# Fitting a nanobody to a surface of strands and loops

An exposed stretch of β-strands poses a mixed chemical problem. Its greasy side chains need cover, its free backbone groups need hydrogen-bond partners, and nearby charges resist burial. The site here, on a protein-(glutamine-N5) methyltransferase from an unclassified Bifidobacterium, has all of these features. Every structure and binding effect below was computed, and none was measured.

Target sequence: MSEIVTMKLGSRKTVRHEELPDGGYREFVGWQGGMSPKEVWQAGNSWWKLEPDRAVRCDLAVTLNPGNVVVCVAKIRGLIKREDMRMGFIGEPVESKYDA

Starting nanobody: QVQLVESGGGLVQAGDSLRLSCAASGRTSSIIVLGWFRQAPGKERERVASIFFNIDLTDYADSVKGRFTISRDNAKRTLYLQMNTLKPEDTAVYYCAALDPNNREYWGQGTQVTVSS

Numbering runs sequentially along each chain, with no antibody scheme. Each variant was compared with the reference, meaning the best design up to that point.

## The CDR2 and CDR3 loops

The first swap was N to G at position 54, in CDR2. The asparagine had rested against target V69 and V70 and hydrogen-bonded to the V70 backbone. The model indicated that this swap should make binding weaker. Glycine only grazed V70, and its flexibility may have loosened the loop.

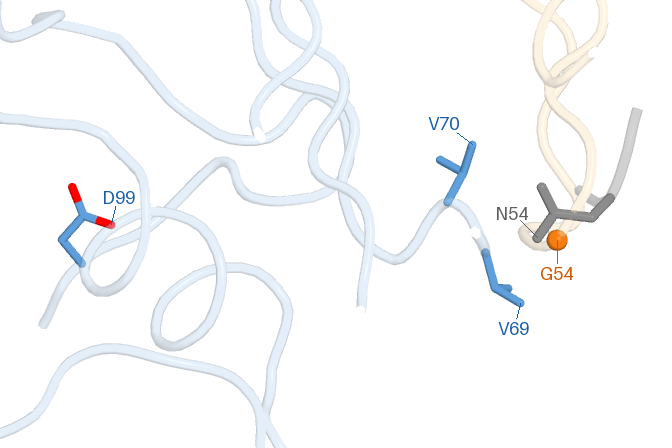
N to G at position 54 near target V69, V70 and D99, with the old side chain gray, the new one orange and target residues blue. The close-ups each come from a single predicted structure, whose polar contacts are dashed; the description keeps to bonds found in a majority of the models.

Next came P to S at position 101, in CDR3. The proline had touched target L64 and N68, with its backbone bonded to T6. In the computational screen, this was predicted to weaken binding. Serine kept only the N68 contact, suggesting that the rigid ring helped seat the loop.

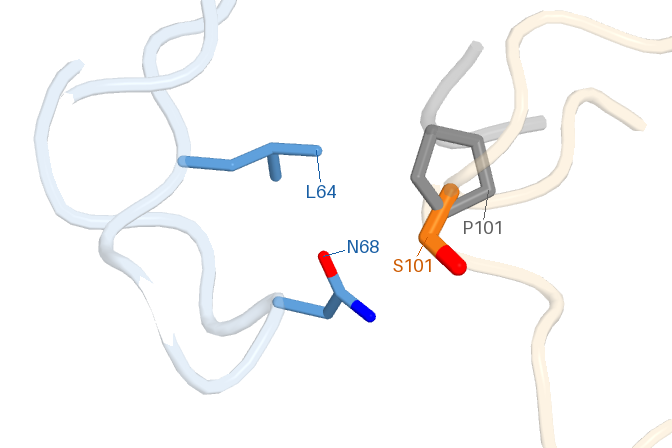
P to S at position 101, beside target L64 and N68.

Back in CDR2, I to K at position 55 replaced a side chain that lay against target Y98. Predicted affinity decreased. Lysine met target V70 instead, and its charged tip was probably a poor fit for this largely nonpolar corner.

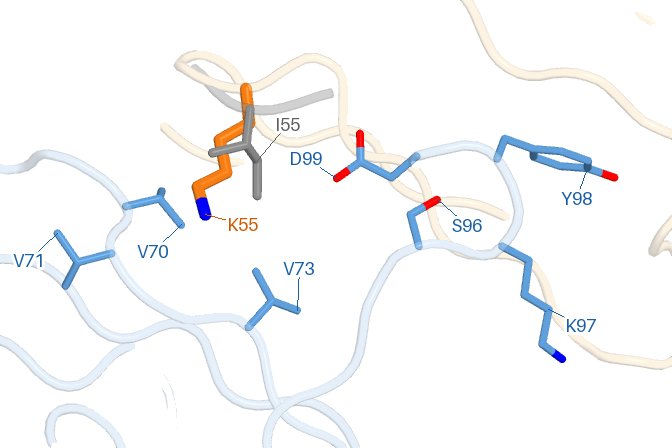
I to K at position 55, near target V70 and Y98.

F to M at position 52 exchanged the ring covering target V62 and V73. The swap was expected to make little difference to binding. Methionine covered the same valines, so a nonaromatic hydrophobe apparently sufficed.

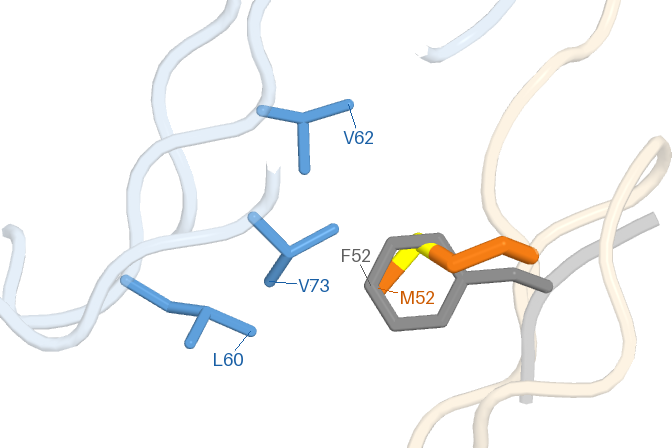
F to M at position 52, over target L60, V62 and V73.

## CDR3 at the target's first strand

N to F at position 103 removed an asparagine that hydrogen-bonded to target R54 and to both the side chain and backbone of T6. The screen predicted weaker binding. Phenylalanine touched target T6 and L64 but made no hydrogen bonds, and that packing probably could not repay the loss.

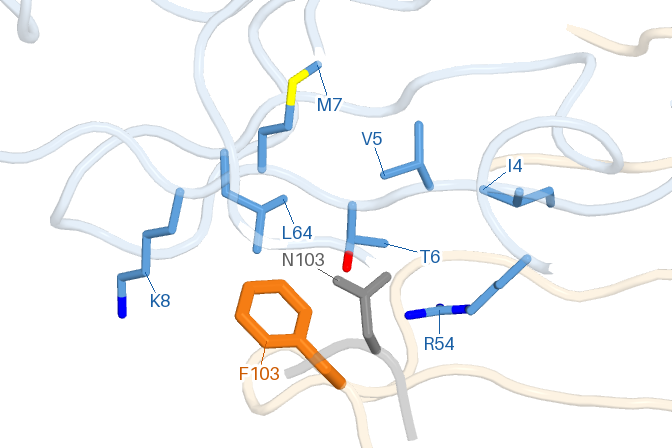
N to F at position 103, near target T6, R54 and L64.

N to L at position 103 replaced the same polar contacts with a side chain of similar size. Modelled affinity fell. Leucine simply leaned on target T6, again suggesting that grease alone was inadequate here.

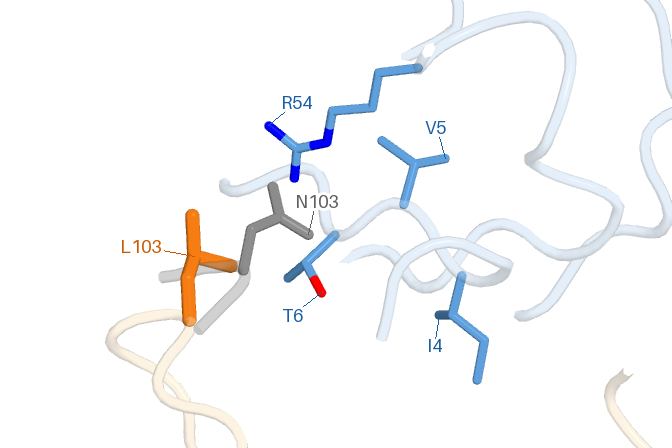
N to L at position 103, near target T6 and R54.

## CDR2 at the target's loops

One variant combined N to M at position 54 with I to Y at position 55, replacing the residues that met target V69, V70 and Y98. According to the model, the pair should make binding much weaker. Methionine retained only V70, without the hydrogen bond, and tyrosine found no lasting contact. The loop may have fitted poorly, though neither swap could be blamed individually.

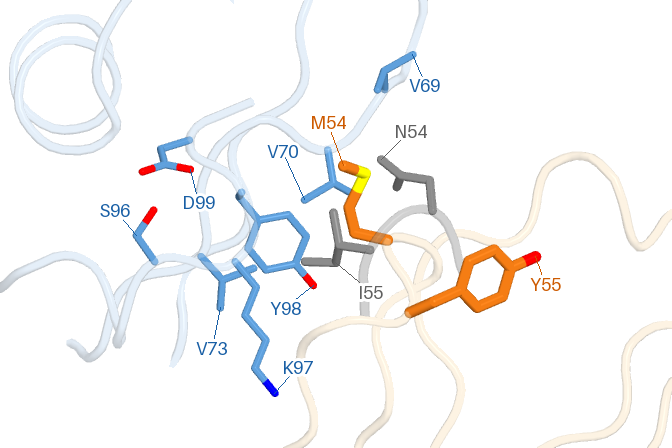
N to M at position 54 and I to Y at position 55, near target V69, V70 and Y98.

## Between strand and helix

N to W at position 103 put an indole in place of the asparagine bonded to target T6 and R54. This was predicted to strengthen binding, and the variant became the reference. Tryptophan nestled against target V5, L50 and R54 and hydrogen-bonded to the I4 backbone, while its own backbone bonded to T6 and R54. Unlike phenylalanine or leucine, it offers an NH donor along with a broad nonpolar face, which probably suited a hydrophobic niche bordered by exposed backbone.

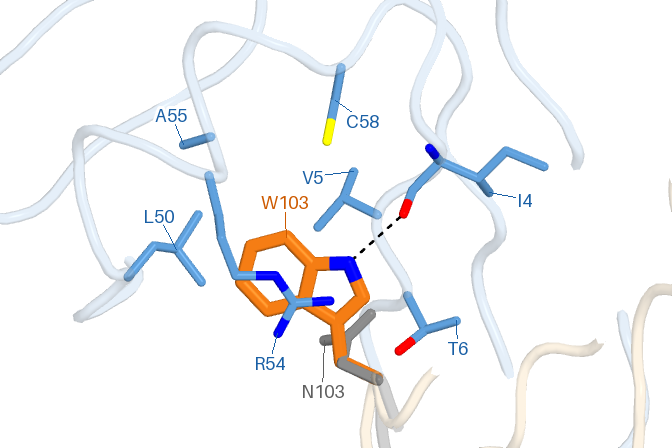
N to W at position 103, among target I4, V5, T6, L50 and R54.

## The hydrophobic face and its rim

F to V at position 52 shrank the side chain over target V62 and V73. Predicted affinity stayed about level. Valine kept both contacts and also reached V70, so the patch seemed tolerant of size.

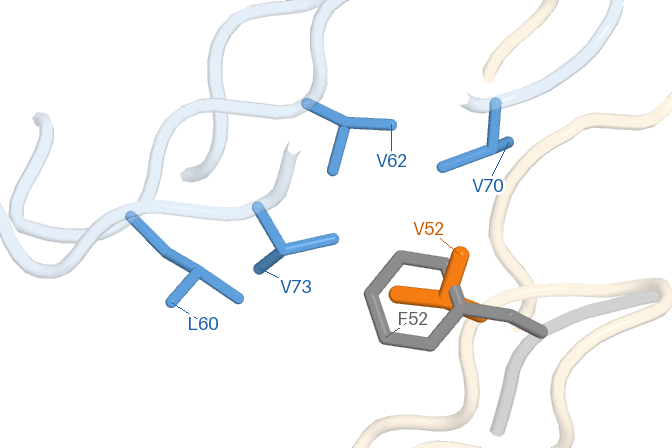
F to V at position 52, over target V62, V70 and V73.

N to A at position 102 trimmed a CDR3 residue that only brushed target T6 and K8. Binding was expected to be about the same. Alanine still skimmed T6, and there had probably been little to lose.

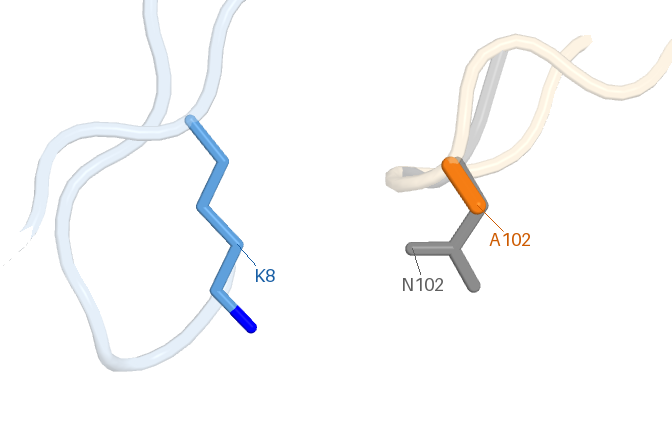
N to A at position 102, near target K8.

S to E at position 50 introduced a charge where CDR2 had scarcely reached target L60. The screen predicted essentially unchanged binding. Glutamate made only glancing contact with target M1, I4 and L60. Binder R47 lost some contacts while other residues gained packing, and these shifts may have cancelled out.

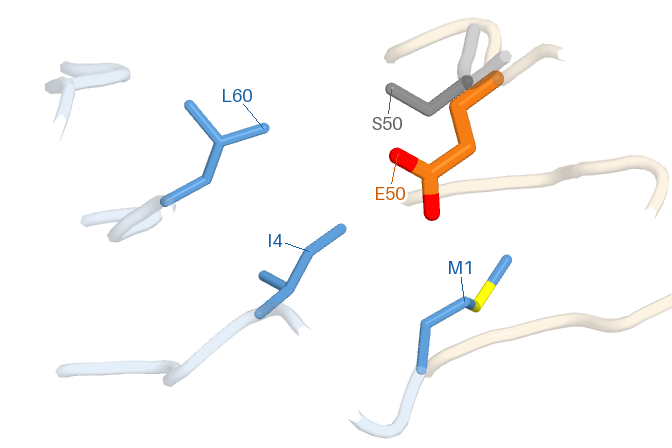
S to E at position 50, near target M1, I4 and L60.

N to Y at position 54 replaced the asparagine touching target V69 and bonded to V70. Computed affinity stayed roughly put, although tyrosine made no persistent target contact. The asparagine's interactions therefore seemed dispensable, and their loss alone could not explain the glycine result.

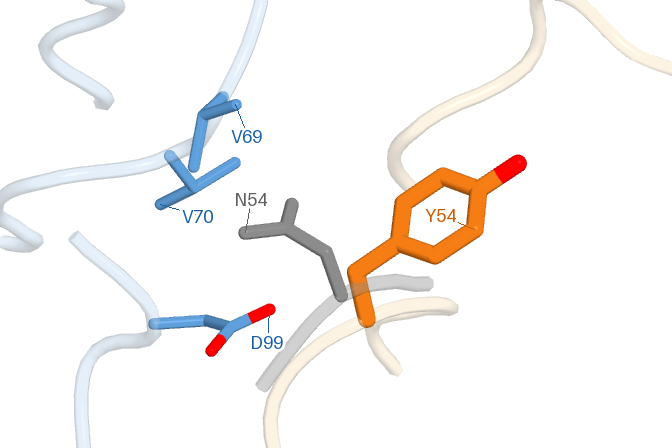
N to Y at position 54, near target V69, V70 and D99.

## CDR1 and the neighboring loops

I to V at position 32 shortened the CDR1 side chain resting on target L64. The model indicated tighter binding, and this variant became the reference. Valine kept L64, while binder V33 gained target V62, binder F52 gained L60, and the backbone of binder D100 bonded to T6. A salt bridge from binder D59 to target K75 disappeared. The smaller residue may have let its neighbors settle closer.

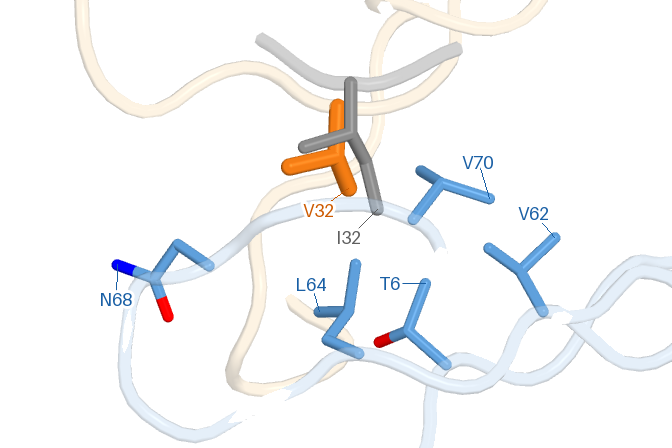
I to V at position 32, near target T6, V62 and L64.

W to N at position 103 restored the original residue where the indole had bonded to the target I4 backbone and touched V5, L50, R54 and A55. This was predicted to weaken binding sharply. Asparagine hydrogen-bonded to T6 and R54 but left V5, L50 and A55 untouched, so polar contacts alone apparently could not replace a filled niche.

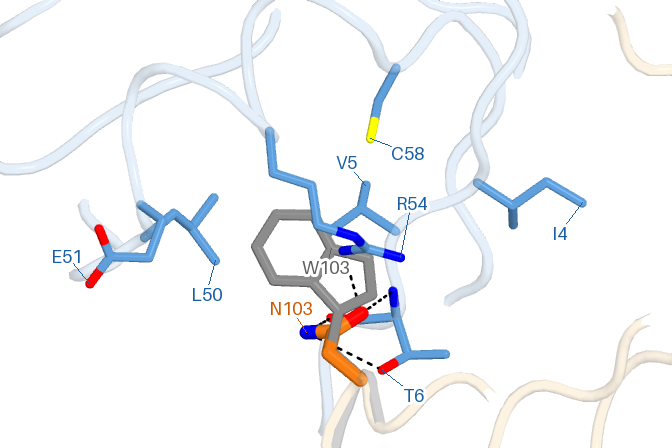
W to N at position 103, among target I4, V5, T6, L50 and R54.

F to V at position 52 was tried again, now that the ring touched target L60 as well as V62 and V73. Expected affinity hardly moved. Valine traded L60 for V70, probably preserving enough hydrophobic cover.

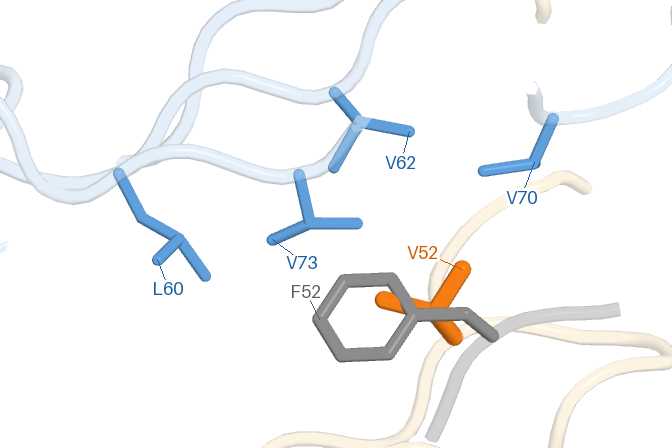
F to V at position 52, near target L60, V62, V70 and V73.

Another variant paired F to Y at position 53 with N to I at position 54. The phenylalanine had grazed target V70, and the asparagine had touched V69 and bonded to V70. Together they were expected to make binding far weaker. Tyrosine still grazed V70, while isoleucine had no stable contact. Since losing contact at position 54 had been tolerated before, the contacts did not explain this drop, and neither swap was tested alone.

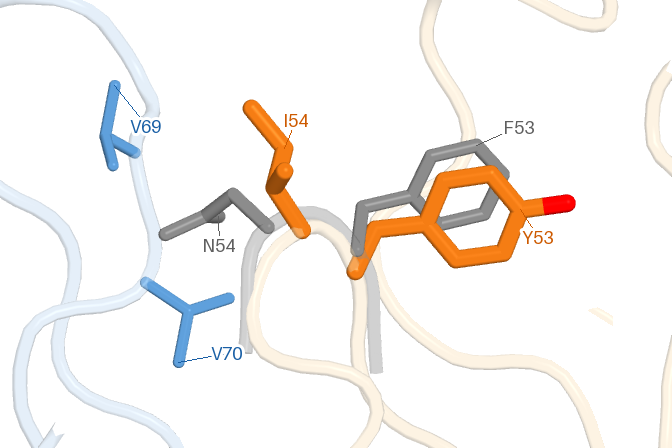
F to Y at position 53 and N to I at position 54, near target V69 and V70.

## Opposite ends of the site

I to V at position 55 came together with E to Y at position 105. The isoleucine had touched target Y98, while the CDR3 glutamate had formed a salt bridge with target R54 but sat near the like-charged E3. The pair was predicted to strengthen binding, and both swaps entered the reference. Valine touched V70 and Y98, while tyrosine lay against E3 and hydrogen-bonded to the I4 backbone. Binder F37 also reached target M1. Relieved repulsion and added packing may both have helped, but the credit could not be divided.

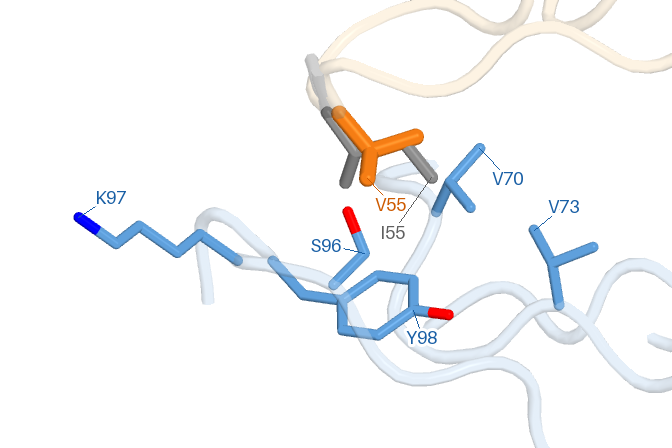
I to V at position 55, near target V70 and Y98.

Y to H at position 105 changed the ring that met target E3 and the I4 backbone. Modelled affinity decreased. Histidine hydrogen-bonded to target R54 instead, and binder F37 and E44 lost hold of target M1. Tyrosine's longer reach probably helped secure the start of the target chain.

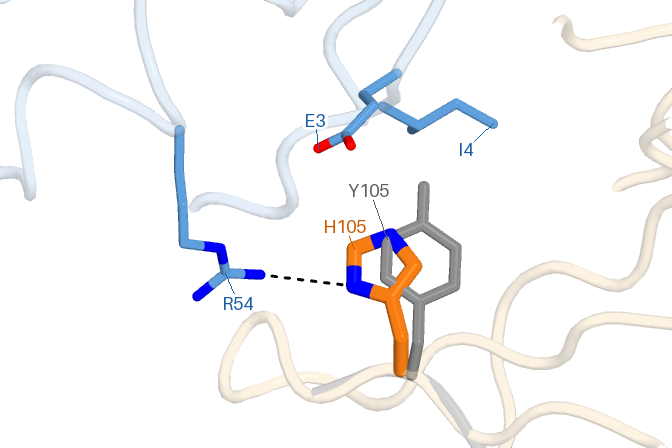
Y to H at position 105, near target E3, I4 and R54.

## What this target wants

The best design carried V32, V55, W103 and Y105. It was predicted to bind far better than the starting nanobody, with a confidently modelled interface.

Final nanobody: QVQLVESGGGLVQAGDSLRLSCAASGRTSSIVVLGWFRQAPGKERERVASIFFNVDLTDYADSVKGRFTISRDNAKRTLYLQMNTLKPEDTAVYYCAALDPNWRYYWGQGTQVTVSS

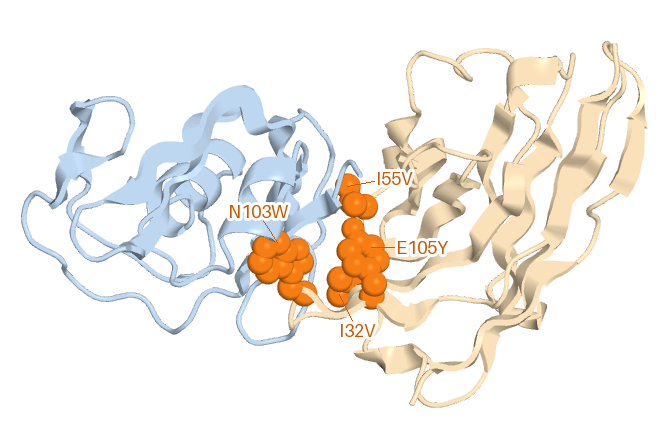
The final complex, with the target pale blue, the binder pale orange and side chains that differ from the start as orange spheres.

The predictions favored large rings that also donate hydrogen bonds along the target's first strand. Binder W103 filled the niche by target V5, L50 and R54, and both it and Y105 bonded to the I4 backbone. They also favored rigid proline at position 101 and compact valine at position 32, both against target L64.

In CDR2, position 52 accepted each hydrophobe tried over target V62 and V73, and a small branched side chain suited position 55 beside Y98. Untested residues completed the modelled interface: binder R47 formed a salt bridge with target D59, binder L57 and L99 covered nonpolar patches, and the framework surrounded target M1.

The predictions argued against glycine at binder position 54, lysine at 55, serine at 101, histidine at 105 and both paired CDR2 swaps. At position 103, they favored hydrophobic bulk and a hydrogen-bond donor in the same side chain over either alone.